User: The target is the lactose-specific EIIA component of the PTS system from Erysipelotrichaceae.

Target sequence: MLAFSMIAYSGEAADYYMQALHARNENNNSKIEELLKKGDESLHKAHTQQMDLIVKEANADDVPYSLVMVHAQDHLMNAIIIKNLVVELLHVYEYVDKTNHHD

Starting minibinder: SERERREEEAGARIYYVLNVLQTAPDMDDPDRALRLAKKVFDRFLNSDDEILSAAARRYRPVYEALYNRAVEKINQ

Modelled complex:
């Protein structure tokens, strides 16, 4: 069902983004980049699921709406918030590293 | 009631469009997402289903605000 796929991809994306943030604590830049890429791939799949329904609406096709489908978008929005926070925190860590090693 | 069910469905359809507006800036093709969201919302406004069209009119100011906000984010 599209709603459950969207929830799953959103959760997967959020998990990858959080793993990338944790990998910063290990100073493993290649792992950080890999995990961010995996998060972006999962997020793209979630966006694709979201857009499939809008395409059906745009074509005047019947779309069975449900509470689960509405809720699935909340998971997608949460994943985007987590992505944005992780990216900002990684920038803060880069700034801190430059200032702490500058002597 | 059937009317309450139809009102909830109309709300869910409108809410879905509003969410696409909020997630569009993070998509690979945000302009396509905005074009489709606009096409869909315009259909809701012009729908023969009076429950749907009334709901769309009620939320039109929110839709317009979110649309404009999405355009701003895309152009940043």
């Amino acid at each position: 069902m599209l709603a459950f796929s969207m929830i799953a991809y959103s959760g997967e994306a959020a998990d990858y983004y959080m793993q990338a943030l944790h990998a910063r604590n290990e100073n493993n830049n290649s792992k950080i980049e890999e995990l961010l890429k995996k998060g972006d791939e999962s997020l793209h799949k979630a966006h694709t699921q979201q857009m499939d329904l809008i395409v059906k609406e745009a074509n005047a096709d019947d779309v069975p709406y449900s509470l689960v489908m509405v809720h699935a978008q909340d998971h997608l929005m949460n994943a985007i918030i987590i992505k944005n926070l992780v990216v900002e925190l990684l920038h803060v860590y880069e700034y801190v590293d430059k200032t702490n090693h500058h002597d | 009631s059937e009317r309450e069910r139809r009102e909830e469905e109309a709300g869910a359809r409108i809410y879905y469009v509003l969410n696409v507006l909020q997630t569009a800036p993070d998509m690979d093709d945000p302009d396509r997402a905005l074009r489709l969201a606009k096409k869909v919302f315009d259909r809701f406004l012009n729908s023969d289903d009076e429950i749907l069209s009334a709901a769309a009119r009620r939320y039109r100011p929110v839709y317009e605000a979110l649309y404009n906000r999405a355009v701003e984010k895309i152009n940043q």

All structures and binding changes discussed here are computed, not measured.

How would Y16→Q/V17→Y change the binder's engagement with the target?

Reply: It weakens predicted engagement, so the starting design remains the current lead. Binder Y16, on helix 1, lies against target Q50, L53, I54, Y65, M69 and Q73. Glutamine covers less of this largely hydrophobic patch, which may outweigh the new Y17 hydrogen bond to target E57.

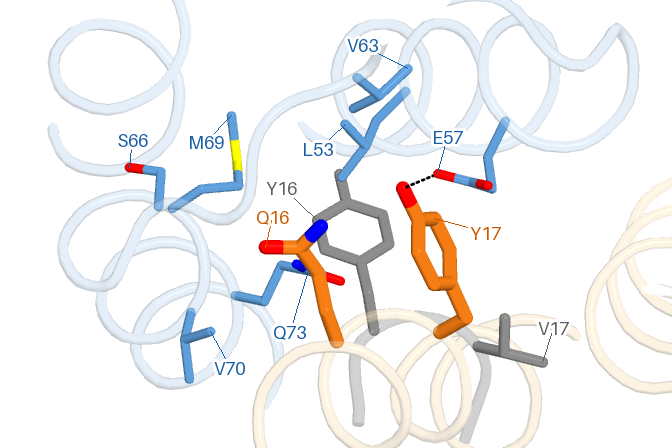
Y16→Q/V17→Y near target L53, E57 and Q73, with old side chains gray, new ones orange and target residues blue. Here and below, any dashes link polar atoms that lie close in one sampled model; the discussion ignores those that don't recur across predictions.

User: Would Y15→V/Y16→H strengthen the binder's grip?

Reply: No, predicted binding stays roughly where it was, and the lead stands. Binder H16 keeps the tyrosine's contacts and adds a hydrogen bond to target Q73. That may offset V15 losing the bond to target D74, or that bond may matter little.

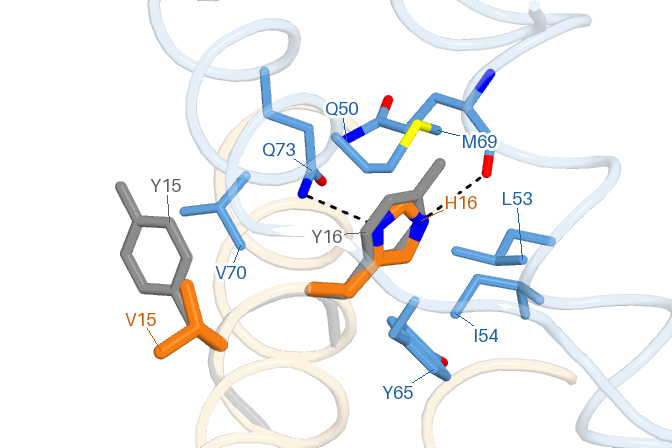
Y15→V/Y16→H near target Q50, V70 and Q73.

User: My colleague thinks R13→V/Y16→N binds more poorly than the current lead. Is that true?

Reply: Yes, far more poorly in the predictions. Valine cannot form binder R13's salt bridge to target E57, and the short, polar N16 retains only target L53 and Q73. Either loss could be responsible.

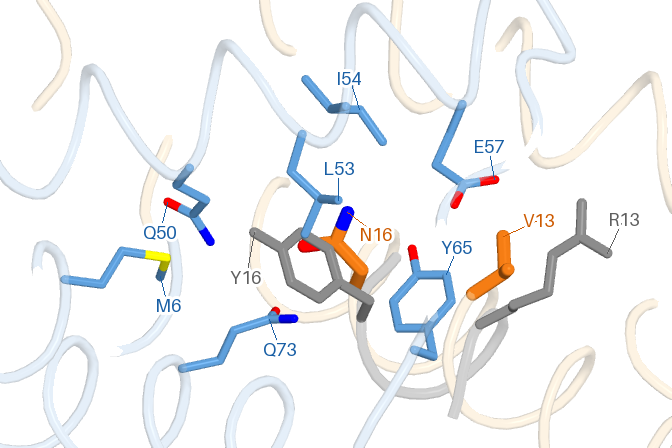
R13→V/Y16→N near target L53, E57 and Q73.

User: What does R13→A/A37→V do to engagement?

Reply: It lowers predicted engagement. Binder V37, on helix 2, gains packing against target I54, while A13 still touches target Y65 but loses the E57 salt bridge, the likelier cause.

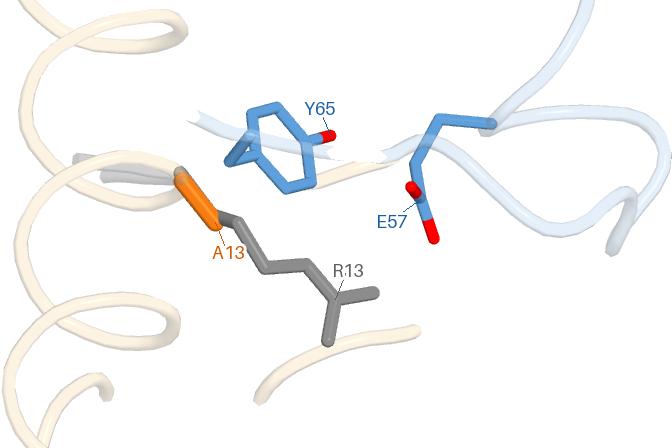
R13→A near target E57 and Y65.

User: Would R13→Y/Y15→H tighten the grip?

Reply: No, the predicted grip is far weaker. These edits remove the side chains that bond to target E57 and D74, but the modelled placement is too uncertain to explain the drop through new contacts.

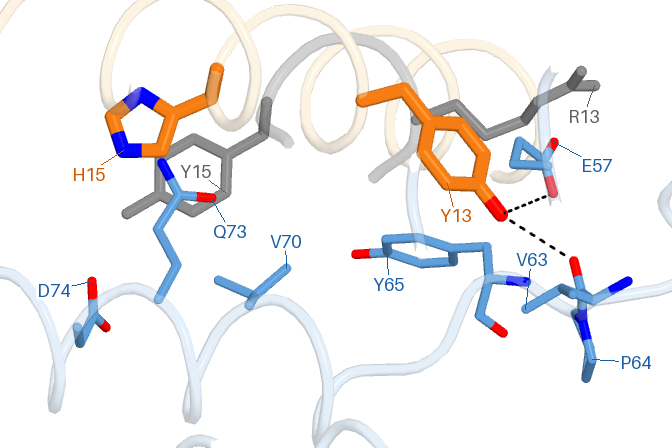
R13→Y/Y15→H near target E57, Y65 and D74.

User: Is my colleague right that A12→L/D26→Y binds less well?

Reply: No, it is predicted to bind more strongly and becomes the current lead. Binder A12 touched only target Y65, whereas leucine also reaches S66, L67 and V70. At the far end of helix 1, binder Y26 adds target M77 to the existing I80 contact, and neighboring M27 shifts from target M51 toward L43 and I80. Both edits plausibly bury more hydrophobic surface, though neither is tested alone.

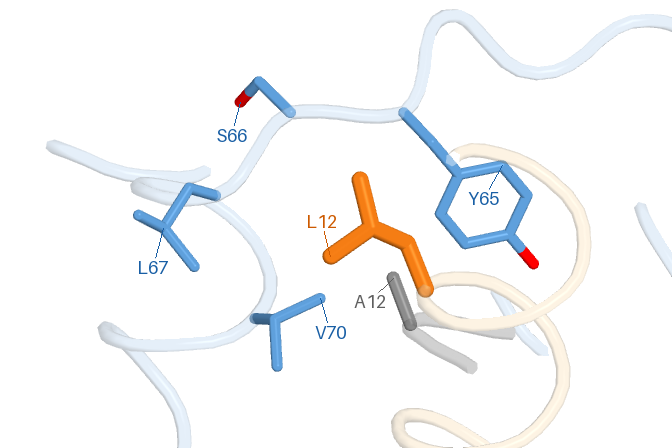
A12→L near target Y65, S66, L67 and V70.

User: How would N19→E/L36→K alter engagement?

Reply: Modelled engagement weakens. Binder E19 still touches target Q73 but brings a negative charge close to D74. On helix 2, charged K36 meets target M51 where leucine packed against I54. Repulsion and poorer hydrophobic packing could both contribute.

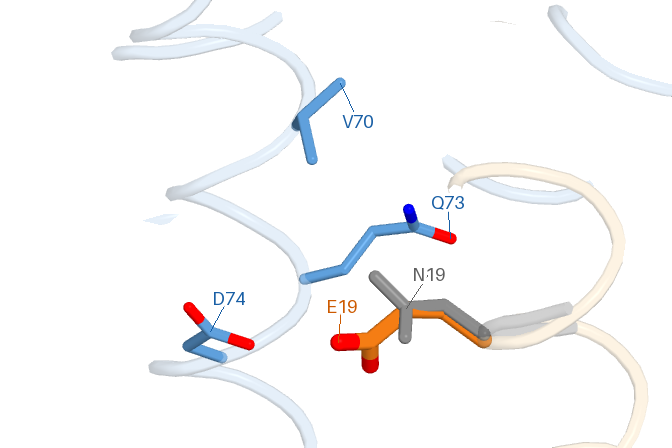
N19→E near target Q73 and D74.

User: Would Y16→L/K73→A strengthen the grip?

Reply: Yes, it strengthens predicted binding, and both edits carry forward in the current lead. Binder L16 gives up tyrosine's hydrogen bond to the target Q50 backbone and nestles against L53, I54 and Y65, while binder N19 gains a bond to Q50. Binder position 73, on helix 3, makes no lasting contact either way, so leucine's hydrophobic fit is the likelier, though unproven, explanation.

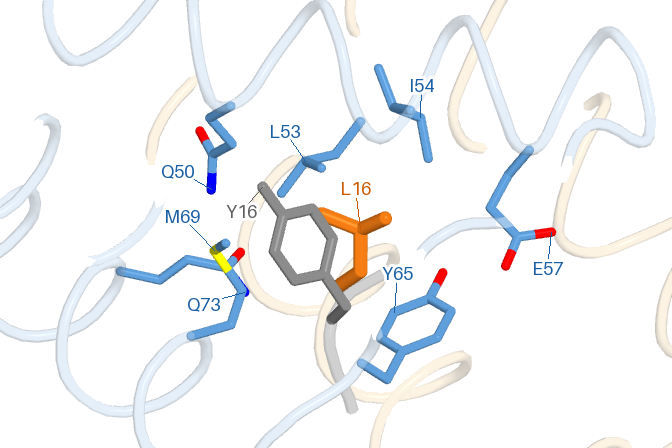
Y16→L near target L53, I54 and Y65.

User: Does S1→G/Q22→E bind more poorly, as my colleague suspects?

Reply: No, predicted binding is comparable, and the lead is unchanged. The binder's first residue has no stable target contact, and its position 22 only grazes target M77 with either side chain.

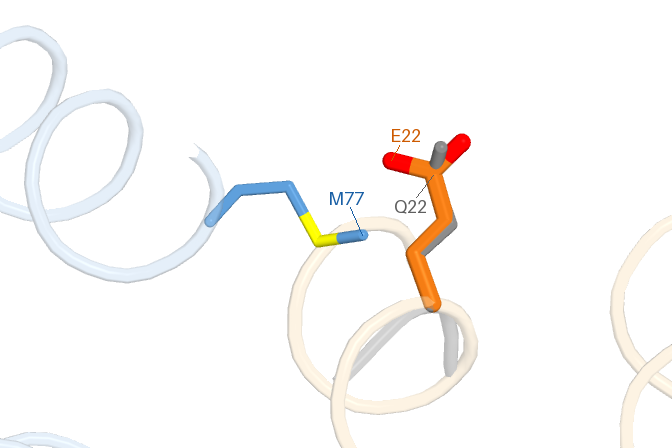
Q22→E near target M77.

User: How would L12→F/L16→H affect engagement?

Reply: Predicted engagement falls sharply. Binder F12 trades target S66 for V70, H16 trades target Y65 for Q73, and binder M27 loses target L43 and I80. Histidine was tolerated in place of tyrosine earlier, so the cost may come from giving up leucine at 16, from the bulkier ring at 12, or both.

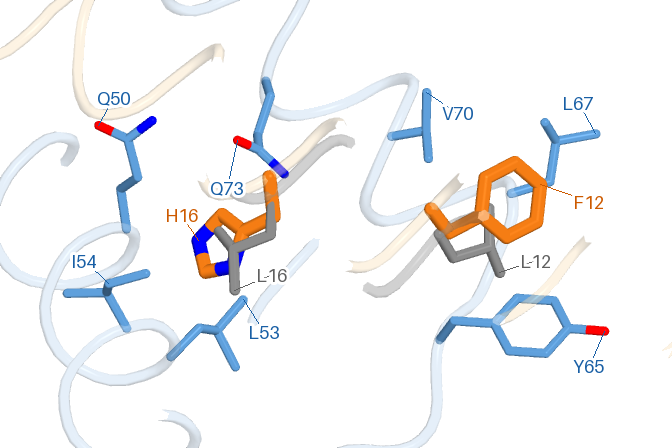
L12→F/L16→H near target L53, Y65 and V70.

User: Would L12→Y/R13→W give a firmer grip?

Reply: No, the computed grip is much weaker, with no reliable binding arrangement. Adjacent large rings on the binder may crowd target Y65, and tryptophan cannot supply the charge that pairs with target E57.

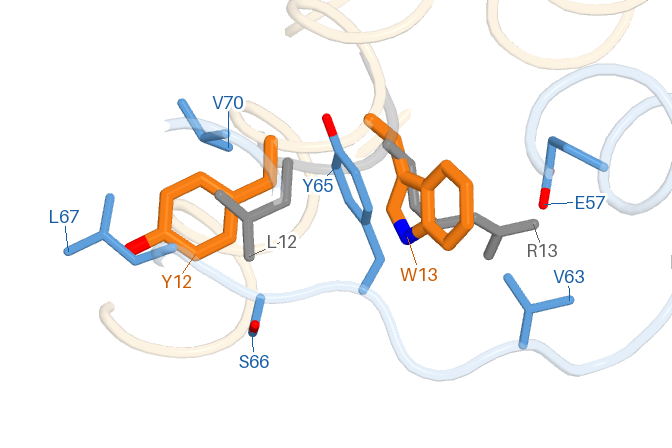
L12→Y/R13→W near target E57 and Y65.

User: My colleague expects R13→F/V40→Y to bind worse. Does it?

Reply: Yes, it is predicted to be far worse, and its position on the target is uncertain. The binder's salt bridge is removed, and tyrosine may be too large where V40, on helix 2, fitted against target I54, E57 and A58.

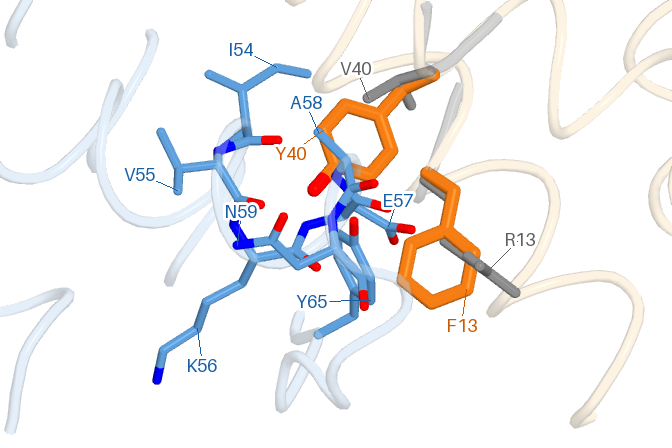
R13→F/V40→Y, laid onto the earlier design's pose, near target I54, E57 and A58.

User: How does E8→Y/V20→Y change engagement?

Reply: It greatly weakens modelled engagement. Binder Y8 merely brushes target L67. Y20 adds target M51 to valine's Q50 and I54 contacts, but binder M27 loses target L43 and I80, and binder A33 loses M51. The larger ring may push its neighbors away.

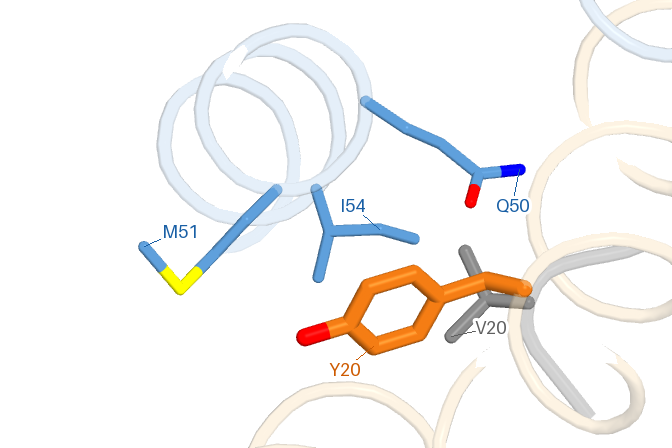
V20→Y near target Q50, M51 and I54.

User: Would E9→W/N19→W improve the grip?

Reply: No, predicted binding drops steeply, although binder W9 gains target Y65 and W19 spreads over target Q73, D74 and M77. Position 19 loses its hydrogen bond to target Q50, and binder T23 loses target L76, but these contacts do not clearly explain so large a drop.

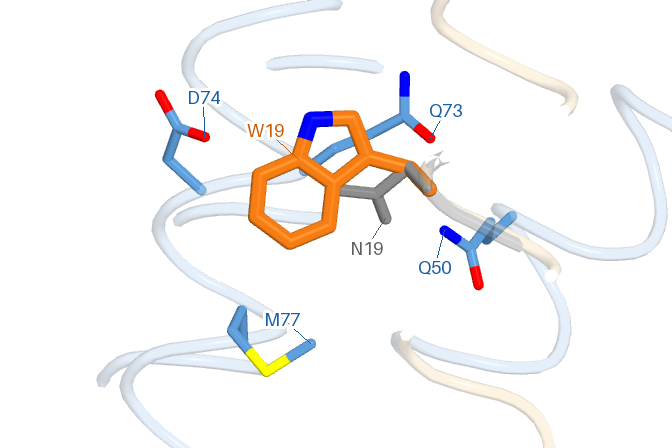
N19→W near target Q50, Q73, D74 and M77.

User: Is it true, as my colleague says, that Y15→A/Q22→E binds more poorly?

Reply: No, predicted binding is stronger, making this the current lead. Binder A15 sheds tyrosine's packing on target V70 and Q73 and its bond to D74. However, binder L12 regains target L67, Y26 packs against target M77, and N19 switches its hydrogen bond from target Q50 to Q73. Since Q22→E seemed neutral earlier, the small alanine may be letting helix 1 settle better.

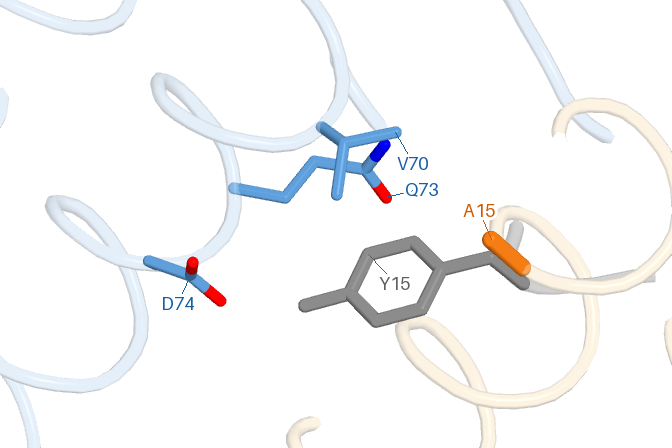
Y15→A near target V70, Q73 and D74.

User: What would R13→M/A37→V do to engagement?

Reply: It weakens predicted engagement greatly. Binder V37 packs against target I54, and M13 keeps target Y65, but the E57 salt bridge disappears, as does binder N19's bond to target Q73. A long side chain without the charge seems insufficient.

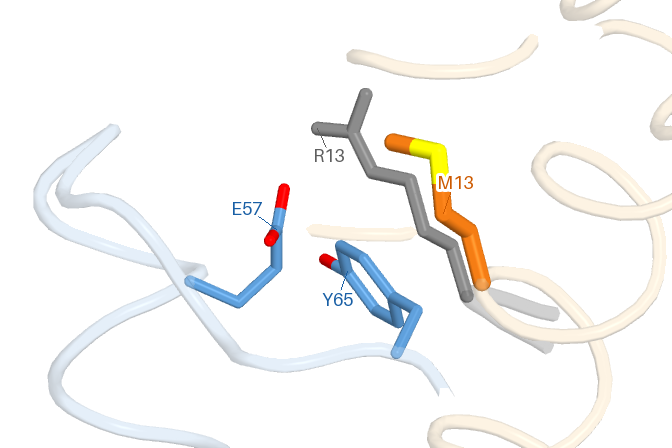
R13→M near target E57 and Y65.

User: Would Y26→F/L36→D strengthen the grip?

Reply: No, the predicted grip is far weaker. Binder F26 keeps target M77 and I80, whereas D36 loses target V55 and sets a charge against hydrophobic I54, making it the likelier cause.

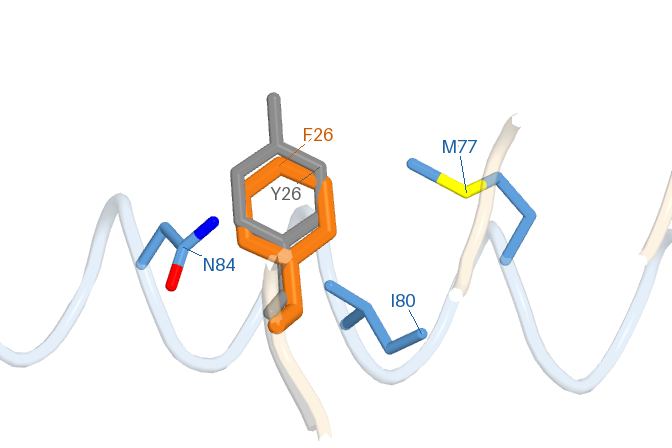
Y26→F near target M77, I80 and N84.

User: Which design is best overall, and what does this target want?

Reply: The best carries A12→L/Y15→A/Y16→L/Q22→E/D26→Y/K73→A. It is predicted to bind far better than the start, with a confidently modelled interface.

Final sequence: SERERREEEAGLRIALVLNVLETAPYMDDPDRALRLAKKVFDRFLNSDDEILSAAARRYRPVYEALYNRAVEAINQ

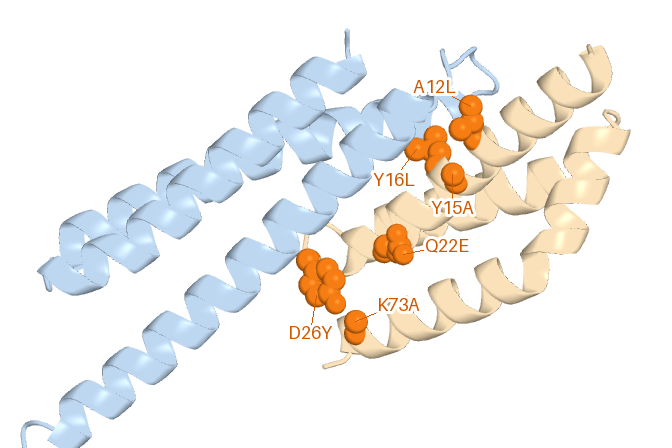
The final complex, with the target pale blue, the binder pale orange and side chains that differ from the start as orange spheres.

Because the edits come in pairs, individual preferences are inferences. The predictions favor binder R13 opposite target E57, as every variant replacing it fares worse. They favor leucine at binder 12, against target Y65, S66 and L67, and at 16, against target L53, I54 and Y65. They also favor a small residue at binder 15, a neutral hydrogen-bonding N19 by target Q73, and an aromatic at 26 over target M77 and I80.

Compact hydrophobic side chains suit binder 20, 36 and 40, around target I54. Binder T23 and R43, never edited, supply hydrogen bonds to target Q50 and the E57 and A58 backbone, while M27 covers target L43, H47 and I80.

The predictions argue against large rings at binder 12, 13, 19, 20 and 40, glutamine or asparagine at 16, a negative charge at 19, and either charge at 36.